Designing a nanobody against UPF0102 protein PCC7424_1324

The starting design is a 126-residue nanobody directed at UPF0102 protein PCC7424_1324 from Cyanophyceae. Every structure and binding effect here is computed, not measured. Numbering runs sequentially along each chain and follows no antibody scheme.

Target: MTTIGELGEKLVSEWLKTQEWSILQHRWRCRWGEIDIISQSTTDHSLAFIEVKTRNSRNWDSDGLLAINEKKQIKLIKSASLFLGEYPSLALFPCRFDVALVSYKKAKSSLSFQGLSEISLGKSVFWEGYQLTLNQYLESAFEVNIEL

Starting design: QVQLQESGGGLVQAGGSLRLSCAASGRTSSIDLTGWYRQAPGKEREFVATISWDGSTDYADSVKGRFTISRDNAKNTVYLQMNSLKPEDTAVYYCAARALLRARDLEGVDVFKSYWGQGTQVTVSS

Predicted complex (target, then binder):
């Protein structure tokens, strides 16, 4: 049975495909945690490690949802490093960490199914009994600065 | 912090051989993975081969058995020996290296940073 979090992740994945990205992994797990989506640009081959935040629209606080706290940042960095260690052919491409914000609410009627082929930022789709919206997509939500 | 210089490209007849070199300079002691990628005109950049610090290698299926990656640690140089070359191998070949570096703002965290050369042209004529 598909959870609302899984629906949010699928929405983001389908939107990324329309943005010239290929999806490499969904819910990739390691000892440090889980990366929701790993994707690769079809144009410059860079990698994105993506956190998807799916929340009920009634409890929405978008400004607070974009932040990734330091503990989560460390886990994402360590997880990405493990991924790159397991996939040497990808290990040398540039990478970044992105955040996607998805809101949902229960669909009120038996509206026609629209499918995911018409996904646009900020526009609702109806899927599996929910109205879902990819509200924001933040590229490079945090960066890792290197000692010189 | 790391600079990479490719050499050895050129024009060769099908069936021939070339050896590419990738000389690394700068903070080379932090490099743990070096590899070759290639890009033909109008096509996506693709993986060719990697060699890790412990000598482990990995190859794209399209080059297995024909290409060999190797390293000379004394010279900080990685080589790509390309045998039985085909017109389909025509591309700009890029050397890339990964260095393990300390994060400035996240204490106790190490991250990988990638460095790329400018590329060397390989042309295989029929």
């Amino acid at each position: 049975m598909t959870t609302i979090g899984e629906l949010g992740e699928k929405l983001v994945s389908e939107w990324l495909k329309t943005q010239e990205w290929s999806i490499l992994q969904h819910r990739w797990r390691c000892r440090w945690g889980e990366i929701d989506i790993i994707s690769q640009s079809t144009t410059d081959h860079s990698l994105a490690f993506i956190e998807v935040k799916t929340r009920n629209s009634r409890n929405w606080d978008s400004d607070g949802l974009l932040a990734i706290n330091e503990k989560k940042q460390i886990k994402l960095i360590k997880s990405a490093s493990l991924f790159l260690g397991e996939y040497p052919s990808l290990a040398l491409f540039p990478c970044r960490f992105d955040v996607a914000l998805v809101s949902y609410k229960k669909a009120k009627s038996s509206l026609s199914f629209q499918g995911l082929s018409e996904i646009s930022l900020g526009k609702s789709v109806f899927w599996e009994g929910y109205q879902l919206t990819l509200n924001q997509y933040l590229e490079s939500a945090f960066e890792v600065n290197i000692e010189l | 912090q790391v600079q990479l210089q490719e050499s050895g490209g050129g024009l060769v007849q099908a069936g021939g051989s070339l050896r590419l070199s990738c000389a690394a300079s700068g903070r080379t002691s932090s490099i743990d993975l070096t590899g070759w990628y290639r890009q033909a005109p109008g096509k996506e950049r693709e993986f060719v081969a990697t060699i890790s610090w412990d000598g482990s290698t990995d190859y794209a299926d399209s080059v297995k058995g024909r290409f060999t990656i190797s390293r000379d640690n004394a010279k900080n140089t990685v080589y790509l020996q390309m045998n039985s070359l085909k017109p389909e191998d025509t591309a700009v070949y890029y050397c890339a290296a990964r260095a393990l570096l300390r994060a400035r703002d996240l204490e106790g965290v190490d991250v990988f940073k990638s460095y790329w050369g400018q590329g060397t042209q390989v042309t295989v004529s029929s």

The nanobody surrounds target Leu92 with Leu33 from its CDR1 loop, Tyr37 and Trp116 from its framework, and Ala96, Arg98 and Ser114 from its long CDR3 loop. CDR3 also pairs backbone to backbone with target Asn145 and Glu147, and lies against the target helix bearing Glu70, Ile74 and Ser81. Each mutant is made from the best design so far, called the parent sequence, and all replacements are in the nanobody.

Q: How should a mutant with arginine 104 to serine and phenylalanine 112 to leucine rank against the parent sequence?

A: Below it in predicted binding. In the parent's CDR3, Arg104 pairs with the backbone of target Asn145 and rests against target Glu147, while Phe112 meets target Ser81. Shorter side chains may support the loop less well, but the mutant cannot be placed reliably on the target.

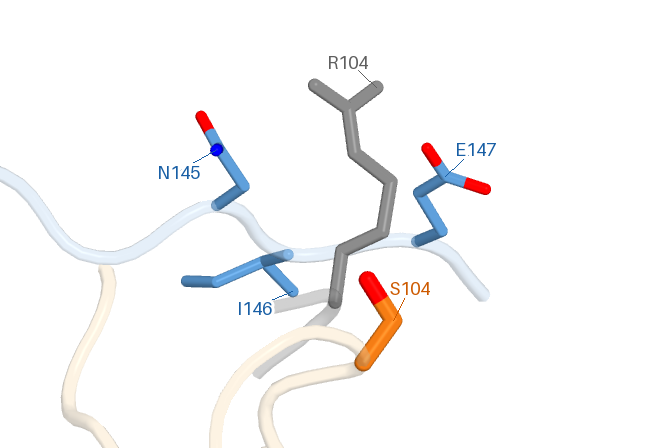
Arginine 104 (gray) to serine (orange), with target Asn145, Ile146 and Glu147 in blue. These views use one predicted model apiece and draw its polar contacts as dashes; only those that persist from model to model count as bonds in the text.

Q: How does predicted affinity change with threonine 34 to glutamate, arginine 102 to tyrosine, alanine 103 to arginine and phenylalanine 112 to leucine?

A: It falls. Thr34 and Ala103 only graze the target, whereas Arg102 lies against target Glu147 and Phe112 against target Ser81. Losing a positive charge beside that glutamate could hurt, though the new contacts are uncertain and no replacement is isolated.

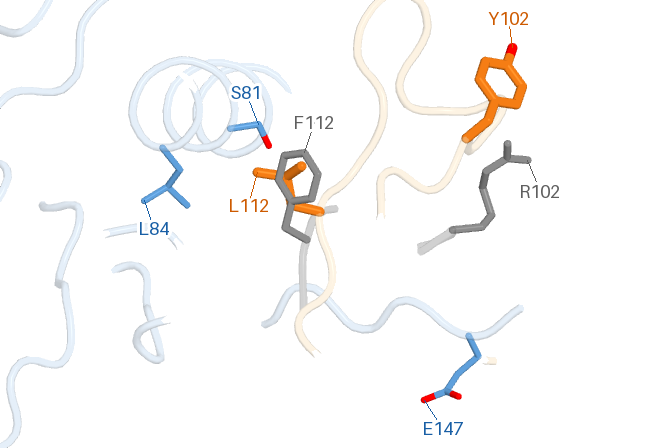
Phenylalanine 112 to leucine and arginine 102 to tyrosine, with target Ser81, Leu84 and Glu147.

Q: Would phenylalanine 112 to proline make a stronger or weaker binder?

A: Much stronger, by prediction, and this mutant becomes the parent sequence. Position 112 trades target Ser81 for the hydrophobic target Leu84. Leu106 gains target Val144 and Lys113 gains target Ile146, while Arg98 leaves target Leu92. Proline restricts the backbone, so it may hold CDR3 in a better-fitting shape.

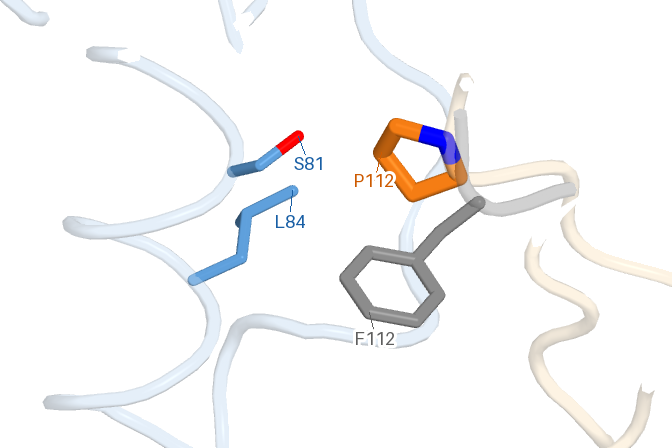
Phenylalanine 112 to proline, with target Ser81 and Leu84.

Q: Where does a mutant with alanine 96 to leucine, alanine 97 to isoleucine, arginine 104 to asparagine and lysine 113 to valine rank?

A: Far below the parent in predicted binding, with no dependable placement. Both alanines lie near target Leu92, where larger side chains may crowd the fit. The contacts of Arg104 and Lys113 with target residues 145 to 147 could also suffer.

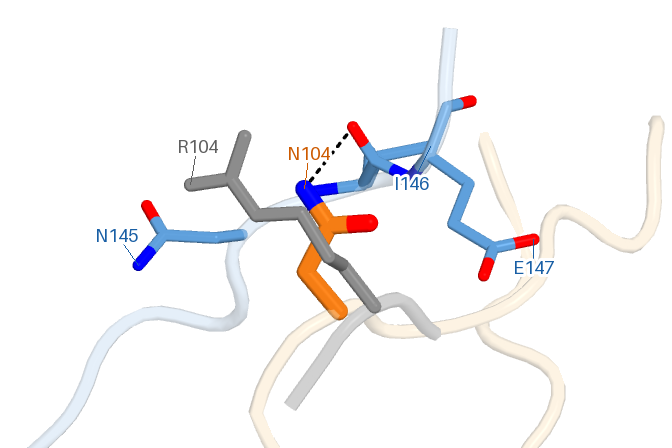
Arginine 104 to asparagine, with target Asn145, Ile146 and Glu147.

Q: What happens to predicted affinity with threonine 34 to methionine, tryptophan 53 to arginine, aspartate 105 to asparagine and glutamate 107 to glycine?

A: It rises, and all four carry forward. Position 34 still grazes target Leu92, and position 53 has no steady contact before or after. Where Asp105 hydrogen-bonds to target Asn145, Asn105 bonds to that residue's backbone. Leu106 gains a backbone hydrogen bond to target Glu70 and Asp58 reaches target Pro88, although Val109 leaves target Ile74. Removing two negative charges may ease the approach to target Glu70 and Glu143, but credit cannot be divided.

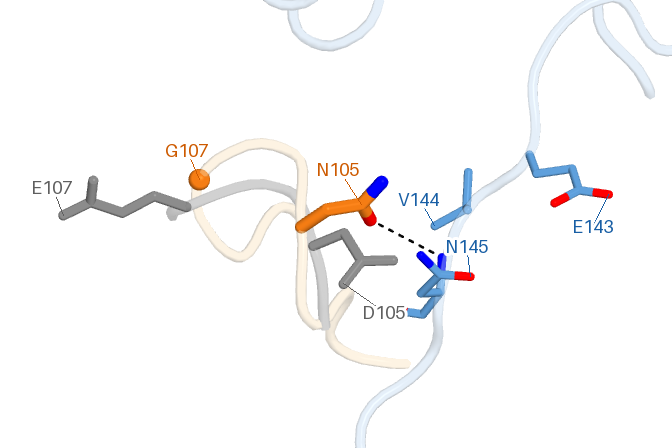
Aspartate 105 to asparagine and glutamate 107 to glycine, with target Glu143, Val144 and Asn145.

Q: With leucine 106 to tyrosine and valine 111 to phenylalanine, is the binder stronger or weaker?

A: It is predicted to be much weaker. Tyr106 hydrogen-bonds to target Gln73 but loses leucine's backbone bond to target Glu70 and its contact with target Val144. Phe111 keeps target Ile77 and Val144 and adds target Cys95 and Phe97, while Ser114 loses its bond to target Phe93. Despite the added contacts, the rings may displace the loop.

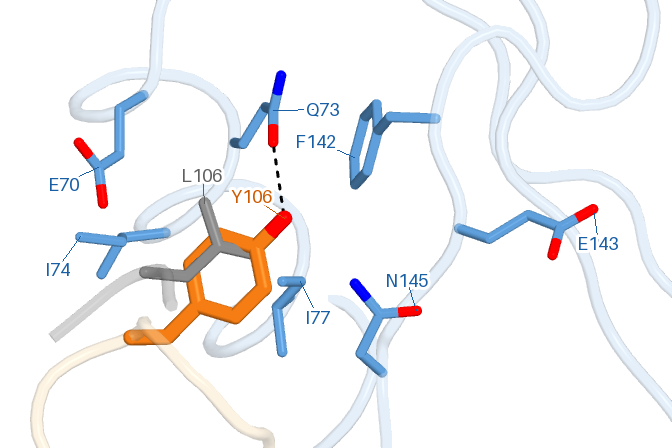
Leucine 106 to tyrosine, with target Glu70, Gln73, Ile74 and Ile77.

Q: How does alanine 96 to tyrosine rank against the parent sequence?

A: Far below it in predicted binding, and no trustworthy complex emerges. Ala96 sits directly against target Leu92. Together with the earlier mutant containing Leu96, this suggests room for only a small side chain.

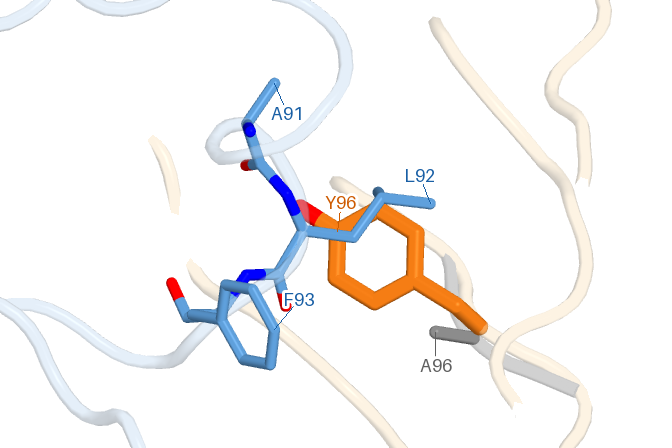
Alanine 96 to tyrosine, overlaid on the parent's pose, with target Ala91, Leu92 and Phe93.

Q: How does predicted affinity respond to methionine 34 to threonine, leucine 101 to phenylalanine, valine 109 to alanine and aspartate 110 to phenylalanine?

A: It falls sharply, leaving the binding geometry uncertain. Met34 and Asp110 are peripheral in the parent, but Leu101 meets target Ile146 and Val109 covers target Ile77 and Lys78. Alanine may be too short to cover that helix, or phenylalanine too bulky at 101.

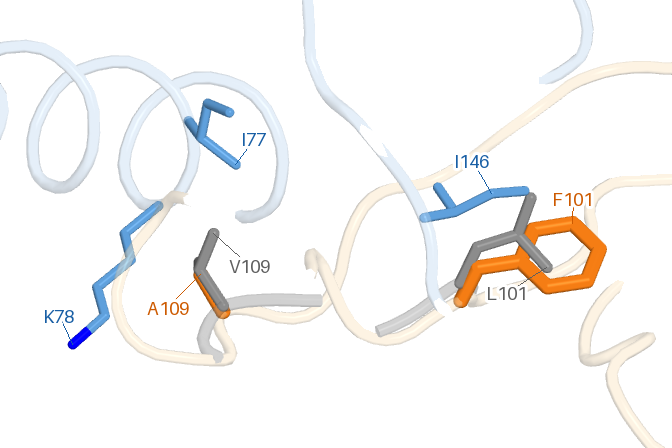
Valine 109 to alanine and leucine 101 to phenylalanine, with target Ile77, Lys78 and Ile146.

Q: Would leucine 106 to methionine and proline 112 to tyrosine strengthen or weaken binding?

A: They greatly weaken predicted binding. In the parent, Leu106 bridges the target's helix and Val144, and Pro112 meets target Leu84. The new contacts cannot be read, but losing proline's constraint is a plausible cost, given its advantage over phenylalanine.

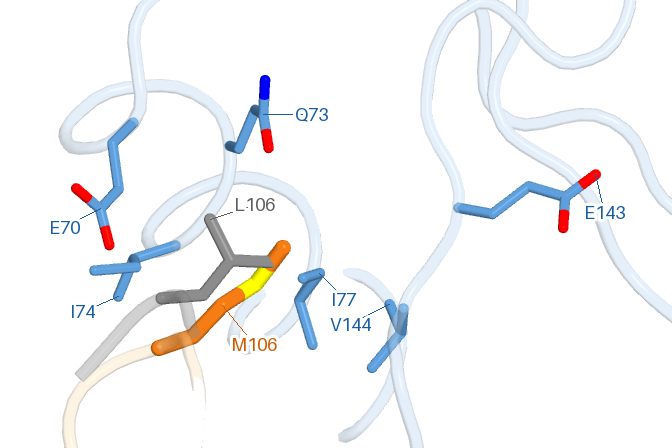
Leucine 106 to methionine, with target Glu70, Gln73, Ile74 and Val144.

Q: Where should leucine 101 to methionine with serine 114 to leucine be ranked?

A: Far below the parent in modelled binding. Met101 keeps target Ile146 and adds target Leu148, while backbone pairing nearby rearranges. Leu114 touches target Leu92 and Phe93 but loses serine's hydrogen bonds to their backbone, perhaps leaving polar groups buried without partners.

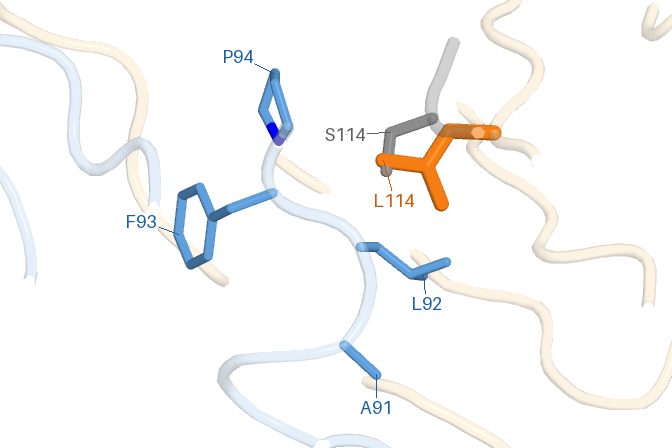
Serine 114 to leucine, with target Leu92, Phe93 and Pro94.

Q: What change in predicted affinity follows arginine 104 to serine, asparagine 105 to aspartate, leucine 106 to glycine and valine 111 to isoleucine?

A: It drops steeply, with no reliable arrangement to inspect. In the parent, Arg104 and Asn105 bond to target Asn145, while Leu106 and Val111 meet target Val144. Glycine removes a hydrophobic side chain and aspartate restores a negative charge, so either might contribute.

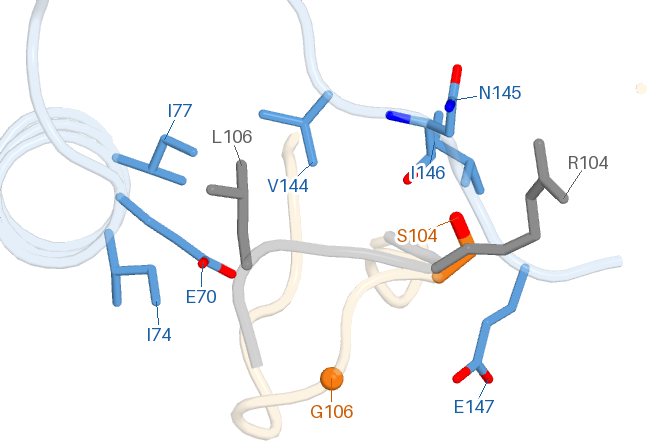
Arginine 104 to serine and leucine 106 to glycine, with target Glu70, Ile74, Val144 and Asn145.

Q: Do arginine 104 to leucine and lysine 113 to isoleucine give a stronger or weaker binder?

A: A stronger one, as computed, and both join the parent sequence. Leu104 preserves the backbone pairing with target Asn145, which evidently needs no arginine. Position 113 has no steady contact in either design. Gly107 gains a backbone bond to target Glu70 and Val109 regains target Ile74, while Arg102 releases target Glu147 and Leu106 leaves target Val144. The loop may settle better against the helix, through either replacement or both.

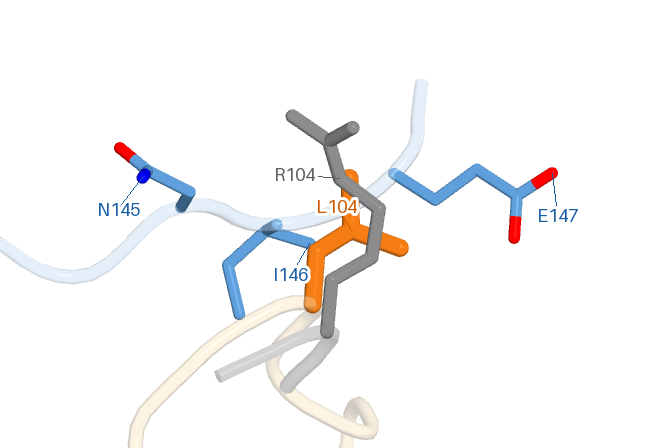
Arginine 104 to leucine, with target Asn145, Ile146 and Glu147.

Q: How should glycine 35 to serine with leucine 101 to phenylalanine rank?

A: Far below the parent in predicted binding, without a credible placement. Gly35 in CDR1 skirts target Leu92, and Leu101 rests on target Ile146. Added bulk could disturb either site. Both mutants containing Phe101 fare badly, though neither isolates it.

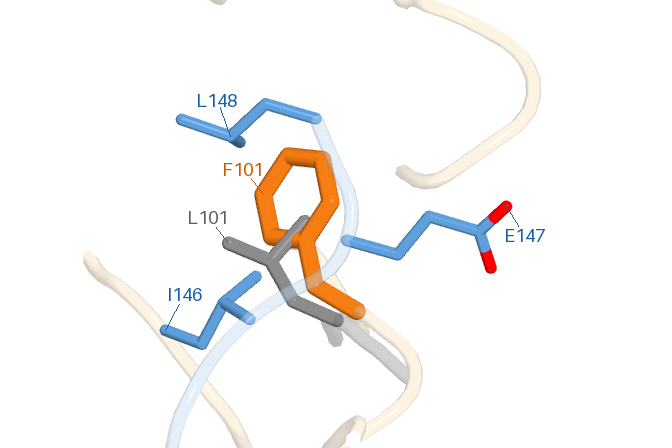
Leucine 101 to phenylalanine, with target Ile146, Glu147 and Leu148.

Q: How does predicted affinity move with methionine 34 to serine, leucine 104 to arginine, asparagine 105 to serine and isoleucine 113 to lysine?

A: It falls. Position 34 stays peripheral, Arg104 and Lys113 reach target Ile146, and Arg102 forms a salt bridge with target Glu147. However, Ser105 loses asparagine's bonds to the backbone of target Glu143 and Asn145, and Gly107 loses its bond to target Glu70. These losses appear to outweigh the gains.

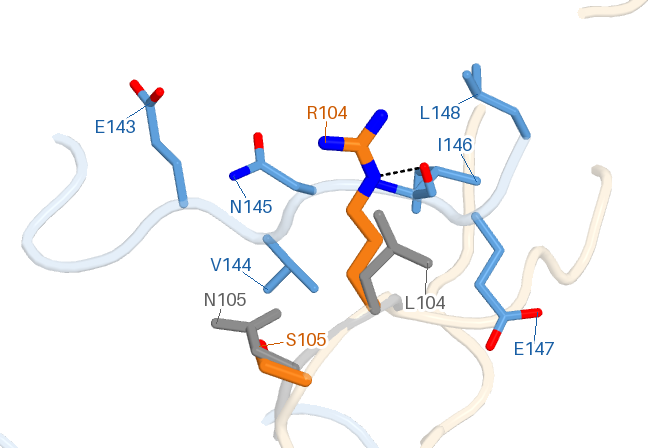
Leucine 104 to arginine and asparagine 105 to serine, with target Glu143 through Leu148.

Q: Would leucine 33 to tyrosine make the binder stronger or weaker?

A: Neither: predicted binding is comparable, and the parent sequence stays. Leu33 lies against target Leu92, whereas Tyr33 only brushes target Gly85 and Leu92. Arg98 gains target Leu84 as Arg45 loses packing against target His45, so the changes may cancel.

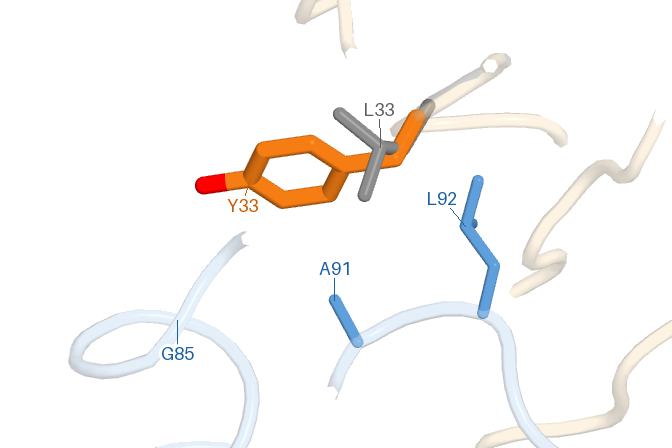
Leucine 33 to tyrosine, with target Gly85, Ala91 and Leu92.

The best design overall carries Met34, Arg53, Leu104, Asn105, Gly107, Pro112 and Ile113. It is predicted to bind far better than the starting design, with a confidently modelled interface.

Final design: QVQLQESGGGLVQAGGSLRLSCAASGRTSSIDLMGWYRQAPGKEREFVATISRDGSTDYADSVKGRFTISRDNAKNTVYLQMNSLKPEDTAVYYCAARALLRALNLGGVDVPISYWGQGTQVTVSS

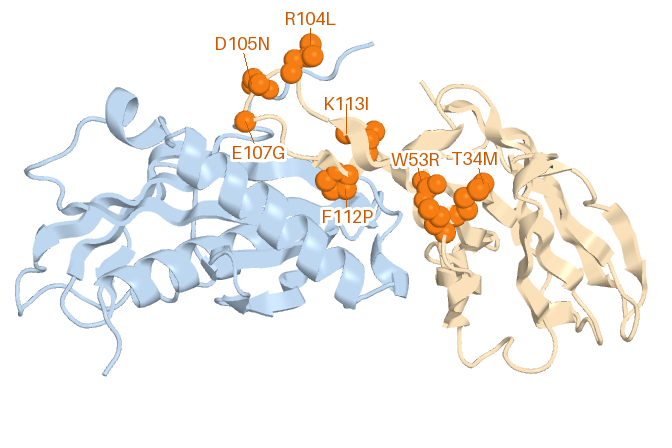
The final complex, with the target pale blue, the nanobody pale orange and side chains that differ from the start as orange spheres.

The predictions favor a binder that encloses target Leu92 and Phe93 with aromatic Tyr37 and Trp116, a small Ala96, and a Ser114 able to hydrogen-bond to the target backbone. Proline at 112, beside target Leu84, is the only replacement shown to help on its own.

Along target residues 143 to 147, they favor aliphatic Leu101, backbone pairing from Leu104 and a neutral, hydrogen-bonding Asn105. Leu106, Gly107 and Val109 fit the target helix, with Val111 against target Val144. These preferences rest on combined replacements and are less certain. The predictions argue against bulk at 96 and, more tentatively, against aromatic rings at 101, 106 or 111, trimming Leu106 or Val109, and trading hydrogen bonds to the target backbone for extra hydrophobic contact.